User: I have an antibody Fv designed against an Imm42 family immunity protein from Burkholderiaceae.

Target: MIFGDPNLFSVWFDPVELWSTNSIKNGCLSYVIGGKFISTAKSTIGADITQMSALECLRRDIGDGGIFDLPVREAYKVLCDRAFPSVDSGANCSERTYLVSVGSLLDDGHNIFLLNSESKSKLICGCDGDSGESVFELILDNGVVESVIRGSIDGWGAFMRMIKNI

Starting design: VH: EVKLVESGGGLVKPGGSLKLSCAASGFTLGYSTVSWVRQTADKRLEWVASIYSQSLTEYSGSVKGRFTISRDIARNILYLQMSSLRSEDTAMYYCARRDGIFPGFAYWGQGTLVTVSA VL: DVVVTQTPLSLPVSLGDQASISCRSSQSLEEGFFPSYLEWYLQKPGQSPKLLIYKASNRASGVPDRFSGSGSGTDFTLKISRVEAEDLGVYYCFQIDIWSITFGGGTKLEIK

Here is the predicted structure of the unmutated complex.
Amino acid sequence: MIFGDPNLFSVWFDPVELWSTNSIKNGCLSYVIGGKFISTAKSTIGADITQMSALECLRRDIGDGGIFDLPVREAYKVLCDRAFPSVDSGANCSERTYLVSVGSLLDDGHNIFLLNSESKSKLICGCDGDSGESVFELILDNGVVESVIRGSIDGWGAFMRMIKNI
Amino acid sequence: EVKLVESGGGLVKPGGSLKLSCAASGFTLGYSTVSWVRQTADKRLEWVASIYSQSLTEYSGSVKGRFTISRDIARNILYLQMSSLRSEDTAMYYCARRDGIFPGFAYWGQGTLVTVSA
Amino acid sequence: DVVVTQTPLSLPVSLGDQASISCRSSQSLEEGFFPSYLEWYLQKPGQSPKLLIYKASNRASGVPDRFSGSGSGTDFTLKISRVEAEDLGVYYCFQIDIWSITFGGGTKLEIK
């Protein structure tokens, strides 16, 4: 099942019946961003959906943290340093306002951030261990990422209800 | 500004058919969850149908097999094709949209009345 | 199947009173590895329903802070700290989970 536009932003989840029980669906979860697949095959999909529903971008206007116009690799580093501070940094807590990768995607090292300026939004994407070499960005209209994430959560709920109504 | 306007309600005989429309503006239907919710004369609200993606639709047990939800993304119109209508389908029919920031039905139309009577 | 019970059916109040409306589900909304959503709506006479509360406790845009939602699991409550005339109407809870999509039966808030 795919939600959204894979040329912009989409969420794809595909439960694998052989890995699953009646109540726990395991399988693949992907964000497809500008045609690039950012995927994990280690998803407990319901757990990832629960974490997606708790994202800050689905609770409030998150803004851009004053970093929308930074070069992409520099912005990615700032966002990662805020989201995953070292124990010795003196930070009281992590700042994950802009983080939109959750659960199994995050566990596989996929760090995906959303920034919302007044006119446009930006996804900034990277992977742990890549020295920032694979970091990229995509510009989108405001609200698209949030709407697609919401639509995927709702669509998963509908899928689960259809299975249980048989 | 998000706006939803229902139309196509009216008086119909049992066993008849009717097609409701919901004209949407201020957002793109393709990304949003949009639903039909009805209200009977006793004021009870009842979820009728939802459309979630280009391929995914869902119906309440009371209307499954008789009603079809669809949309025209290019014209930004949501439809409810109703068939085999019964007196218990008499209700005010609302279209409603779930917001990307709020999980609830943040936007409702004014409703269109369907009366099923001999 | 999840059954959603809303109490009371009618709630007569004086203006300025506190009001409390209950919504109970037959199963916990936090089970089944899917986020369950509990929402509250107000329908004023002659109007469409309007969202008041989403995710059990979050006020929708433009909703006064005299409205508050609380609860988890099976038991949810909507409170109005000081009822005003514009608060009169029918209140509905709404639940979505992996089992069902269900409105509560409604609570009419009215002047006694």

How does it sit on the target?

Model: All structures and outcomes here come from computation, not experiment. H: and L: mark the antibody's heavy and light chains, numbered sequentially along each, and target residues have no prefix.

The antibody mainly covers a helical stretch from R150 to K164. In CDR-H2, H:Y52 lies against D154, G155 and A158 and hydrogen bonds to R161, which also forms a salt bridge with H:E58. H:T33 and H:R98 pair with D154. CDR-L1 reaches I24, G46, I49 and S53, with L:Y37 hydrogen bonding to R150, while CDR-L3 meets R161 and K164. This design is the current lead at the outset.

User: The first variant has E to G at position H:58, F to Y at L:33 and F to V at L:34. Besides H:E58's salt bridge, L:F33 touches I24 and G46, and L:F34 touches W156 and G157. Do these substitutions disrupt association?

Model: Yes, association is predicted to be severely disrupted, and no reliable pose emerges. Glycine cannot pair with R161, a plausible cause, though three simultaneous changes leave the blame uncertain.

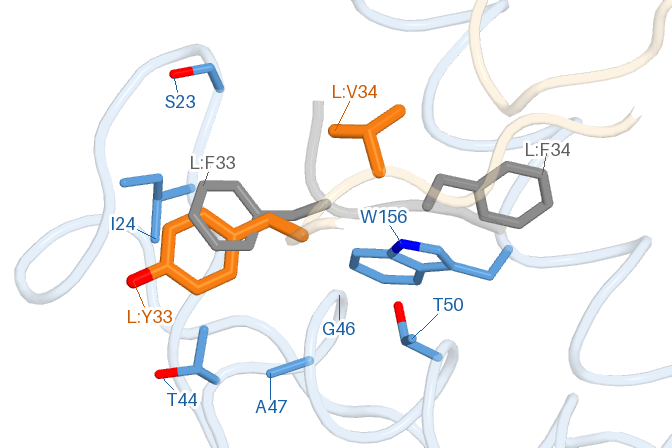
F to Y at L:33 and F to V at L:34 near I24, G46 and W156, with old side chains gray, new ones orange and target residues blue. In every panel, a dashed line is a polar contact in that particular model; the text follows the consensus of the predictions, so the two can differ.

User: Would you expect Y to R at H:52 with T to Y at H:57 to loosen the hold? H:Y52 lies on the helix, while H:T57 only grazes M162.

Model: Yes, the predicted hold is far looser, with no dependable placement. Arginine probably suits this site poorly, replacing a flat ring with a positive charge beside R161.

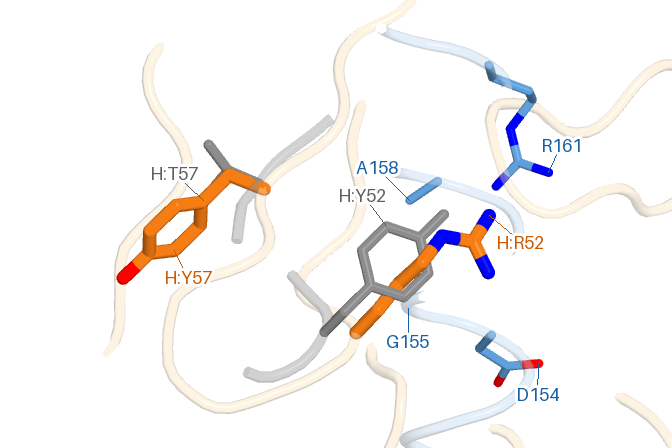
Y to R at H:52 and T to Y at H:57, overlaid on the earlier pose near D154, A158 and R161.

User: Next come F to N at L:33, I to L at L:98 and W to D at L:99. The first leaves I24 and G46, and the other two residues rest on K164. Does the antibody stick better?

Model: Yes, predicted binding improves, making this the current lead. L:N33 makes a backbone hydrogen bond to T50, L:L98 meets M160, and L:I96 gains R161. L:D99 only brushes R161 and K164, but its negative charge may suit that basic patch.

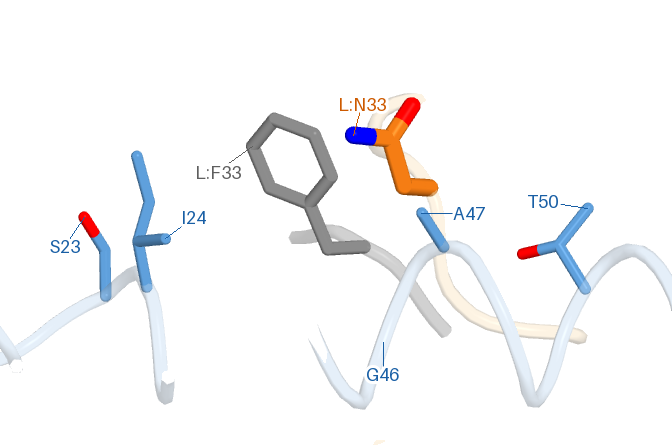
F to N at L:33, near I24, G46 and T50.

User: Take L to V at H:56, P to L at L:35 and D to W at L:97. H:L56 touches F3, G155 and M162, L:P35 touches I49 and S53, and L:D97's backbone hydrogen bonds to R161. Is this tighter or looser than the current lead?

Model: Looser, by prediction. H:V56 touches M1 and F3 but leaves the helix, L:L35 hardly reaches S53, and L:W97 loses the R161 bond. Thinner contact at all three sites is the likely cost.

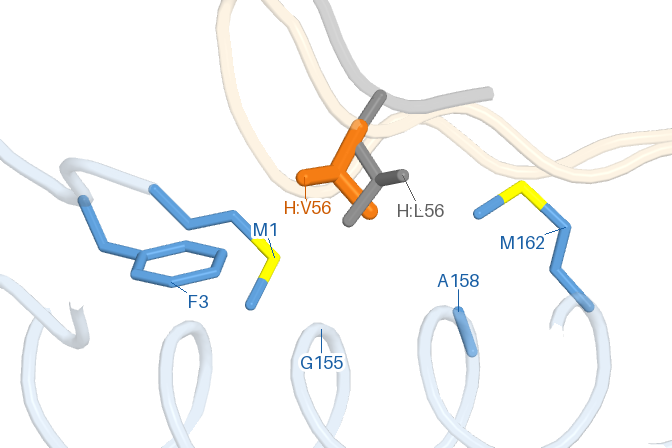
L to V at H:56, near M1, F3, G155 and M162.

User: What about L to F at H:56, Y to F at L:54 and D to I at L:97? H:L56 and L:D97 hold those same contacts, and framework residue L:Y54 has no steady one. Is association disrupted?

Model: Yes, modelled association weakens. H:F56 rests only on M1, L:F54 stays uninvolved, and L:I97 loses the R161 bond. Both replacements at H:56 give up the helix, suggesting that leucine's shape matters beyond its hydrophobicity.

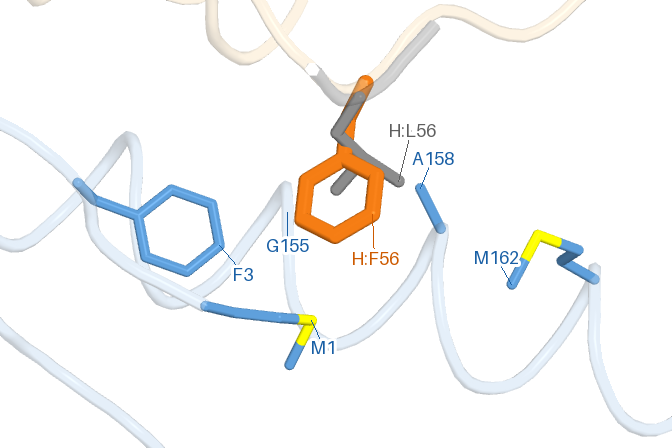
L to F at H:56, near M1, F3 and M162.

User: Would P to S at H:103, N to Y at L:33 and D to Y at L:99 loosen the hold? H:P103 rests on R150, L:N33 bonds to T50, and L:D99 skims R161 and K164.

Model: No, the computed hold is about unchanged, and the current lead stays. H:S103 keeps R150, L:Y33 trades its bond for contact with T44, G46 and A47, and L:Y99 lies on K164. New packing may offset the lost polar interactions.

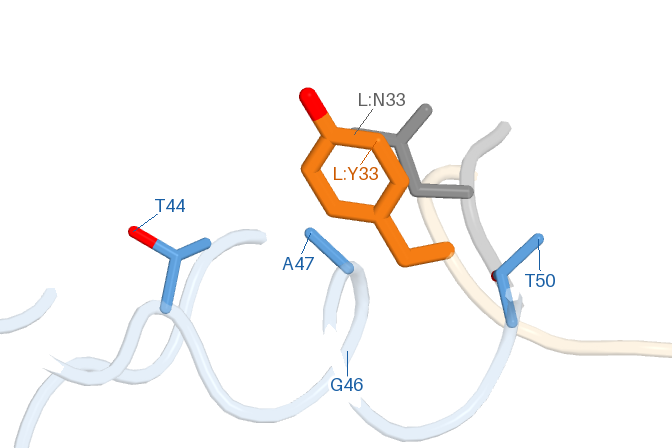
N to Y at L:33, near T44, G46, A47 and T50.

User: Do F to L at L:34, I to H at L:96 and D to Q at L:97 improve binding? L:F34 sits on W156, and the other two engage R161.

Model: No, predicted binding is much worse, and the antibody finds no convincing pose. Disturbing two partners of R161 at once may be responsible, but there are no contacts to confirm it.

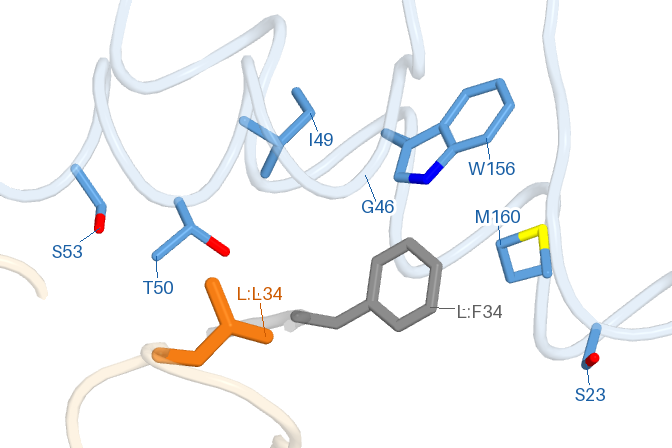
F to L at L:34, overlaid on the earlier pose near I49, W156 and M160.

User: Consider Q to N at H:54 with R to S at H:98. H:Q54 has no steady contact, and H:R98 now only grazes D154. Tighter or looser?

Model: Tighter in the model, so this becomes the current lead. H:N54 settles on F3, while H:L56 shifts from F3 and G155 onto A158 and F159. H:S98 barely reaches R150 and D154. A better-seated CDR-H2 could explain the gain, as could removing a positive charge near R150.

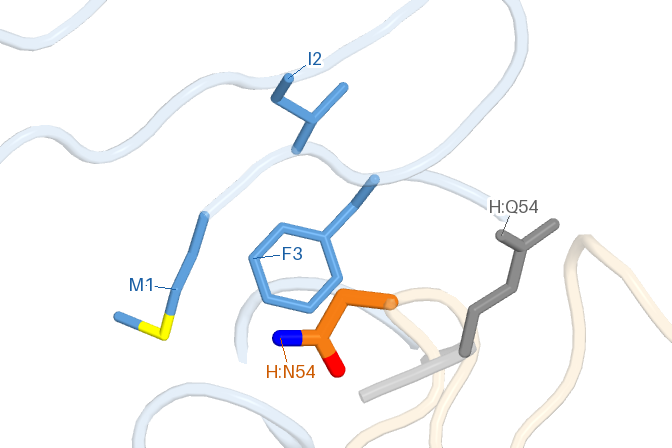
Q to N at H:54 near M1, I2 and F3, with the earlier binder overlaid on the variant's pose.

User: Does combining F to V at L:34, D to S at L:97 and S to G at L:100 disrupt association? L:F34 currently touches I49, W156 and G157, L:D97 bonds to R161, and L:S100 brushes it.

Model: No, association is predicted to strengthen, and this is now the current lead. L:V34 touches G157 and M160, L:S97 keeps the backbone bond, and L:G100 still brushes R161. In CDR-H3, H:I101 gains E146 and a backbone bond to R150, and H:F102 gains L58. Smaller light-chain residues may let that loop settle. Valine at L:34 also appears in the first variant, so its effect either depends on context or is masked there.

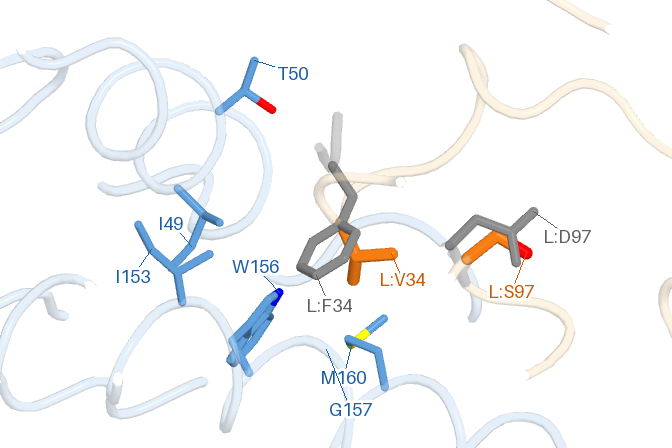
F to V at L:34 and D to S at L:97, with I49, W156, G157 and M160.

User: Would you expect I to M at H:101, N to D at L:33 and D to G at L:99 to loosen the hold? H:I101 touches L58, E146 and R150, L:N33 now hydrogen bonds to S23 and W156, and L:D99 forms a salt bridge with K164.

Model: No, the predicted hold stays about level, so the current lead stands. H:M101 keeps its contacts and adds R60, while L:D33 and L:G99 lose those polar links. Either the links count for little or gains elsewhere compensate.

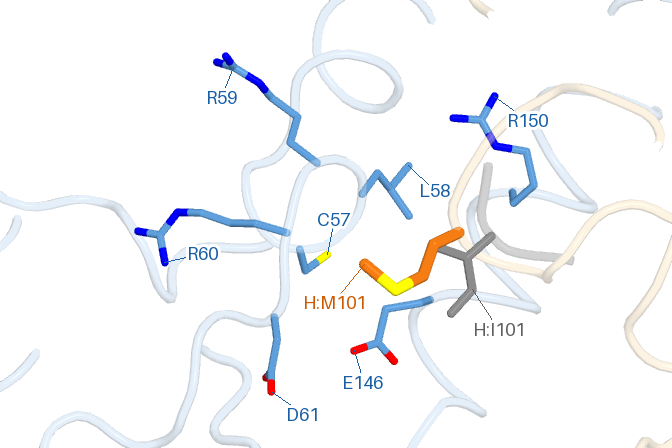
I to M at H:101, near L58, R60, E146 and R150.

User: Does the antibody stick better with V to M at H:34, S to G at L:36 and Y to V at L:37? Only L:Y37 has a steady contact, its hydrogen bond to R150.

Model: No, computed binding worsens. None of the new residues engages the target steadily, and H:F102 loses L58. Valine is short and cannot make tyrosine's bond to R150, which probably contributes.

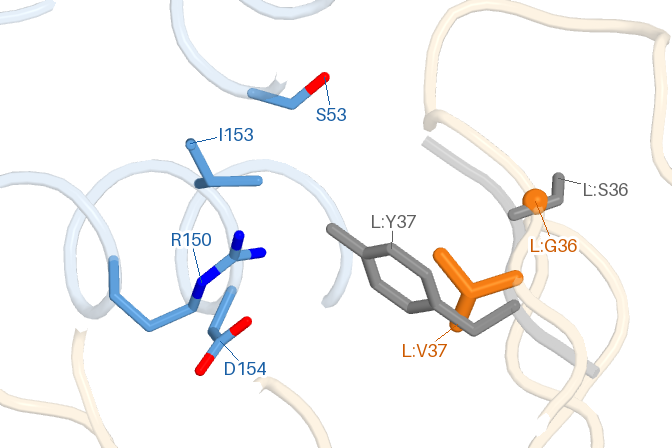
Y to V at L:37 and S to G at L:36, near S53, R150 and I153.

User: Now Y to W at H:52, S to E at L:97 and L to E at L:98. H:Y52 and L:S97 both bond to R161, and L:L98 lies on M160 and K164. Tighter or looser than the current lead?

Model: Predicted to be far looser, without a trustworthy pose. Tryptophan may fit badly against the helix and lacks tyrosine's hydroxyl, while glutamate is a poor partner for M160. Adding acids near R161 and K164 is apparently not enough.

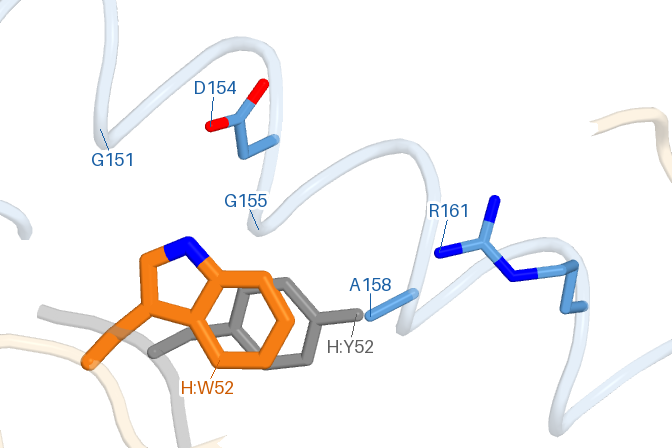
Y to W at H:52, overlaid on the earlier pose near G155, A158 and R161.

User: Do Y to S at H:31, T to S at H:57 and Y to F at L:37 disrupt association? H:Y31 now just grazes S147, H:T57 grazes M162, and L:Y37 bonds to R150.

Model: Yes, predicted association suffers. H:S31 gains a backbone bond to S147, and H:S57 changes little. L:F37 rests on S53 and I153 but loses the R150 bond, and H:F102 leaves L58 and R59. Both variants lacking the L:37 hydroxyl fare worse, suggesting that it matters.

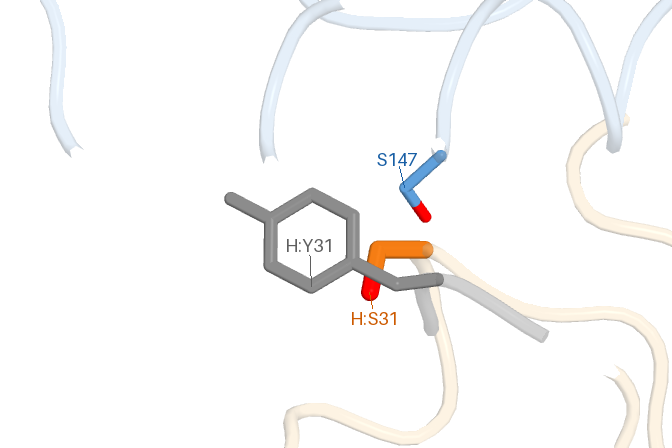
Y to S at H:31, beside S147.

User: Would Y to F at H:31, N to L at H:54 and S to W at L:97 loosen the hold? The old residues meet S147 lightly, F3 and R161, respectively.

Model: Yes, the modelled hold loosens greatly. H:F31 touches D5, V144 and V148, and L:W97 keeps the backbone bond. However, H:L54 loses F3, H:L56 leaves A158 and F159, and H:Y52 loses its R161 bond. CDR-H2 seems to be unseated.

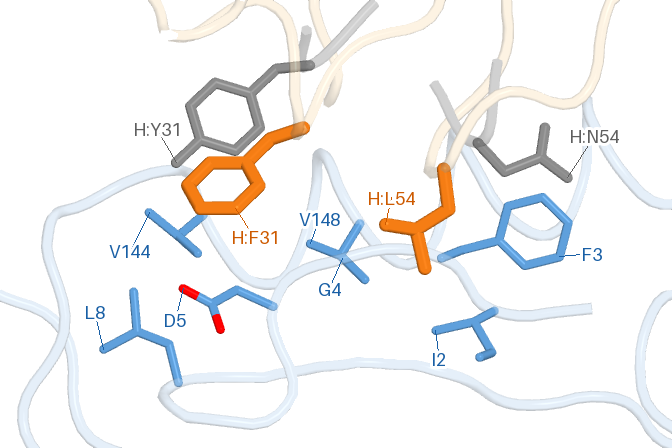
Y to F at H:31 and N to L at H:54, near F3, D5, V144 and V148.

User: Does P to S at H:103 with G to P at L:32 make it stick better? H:P103 only skims R150, and L:G32 has no steady contact.

Model: No, predicted binding declines. H:S103 still skims R150 and L:P32 brushes G46 and T50, but H:I101 loses its R150 bond and L:V34 loses G157. Serine at H:103 appears in an earlier neutral variant, so proline constraining CDR-L1 is a reasonable suspect.

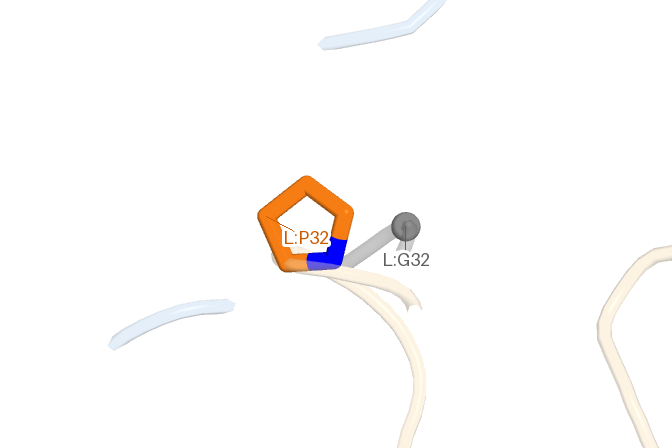
G to P at L:32, with no target residue close enough to draw.

User: Which design comes out best, and what does this target want?

Model: The current lead is best, with a confidently modelled interface and far better predicted binding than the start. It carries H:N54, H:S98, L:N33, L:V34, L:S97, L:L98, L:D99 and L:G100.

Final design: VH: EVKLVESGGGLVKPGGSLKLSCAASGFTLGYSTVSWVRQTADKRLEWVASIYSNSLTEYSGSVKGRFTISRDIARNILYLQMSSLRSEDTAMYYCARSDGIFPGFAYWGQGTLVTVSA VL: DVVVTQTPLSLPVSLGDQASISCRSSQSLEEGNVPSYLEWYLQKPGQSPKLLIYKASNRASGVPDRFSGSGSGTDFTLKISRVEAEDLGVYYCFQISLDGITFGGGTKLEIK

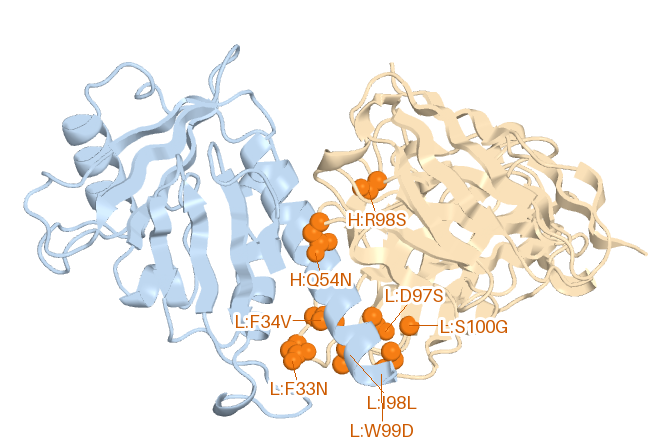
The whole final complex, with the target pale blue, the binder pale orange and side chains that differ from the start as orange spheres.

Since substitutions come in groups, individual preferences are inferences. The predictions favor surrounding R161 with tyrosine at H:52, glutamate at H:58 and the backbone of a small residue such as serine at L:97. They favor holding R150 with the L:Y37 hydroxyl and the H:I101 backbone, and D154 with H:T33.

Nonpolar side chains suit the surfaces around those bonds: leucine at H:56 on A158, F159 and M162, L:V34 and L:L98 on M160, L:P35 on I49 and I153, and H:I101 and H:F102 on L58. Asparagine at H:54 suits F3, while L:33 and L:99 look more tolerant.

The predictions argue against replacing H:Y52, H:L56 or H:E58, removing the L:37 hydroxyl, putting proline at L:32, or placing a large side chain at L:97.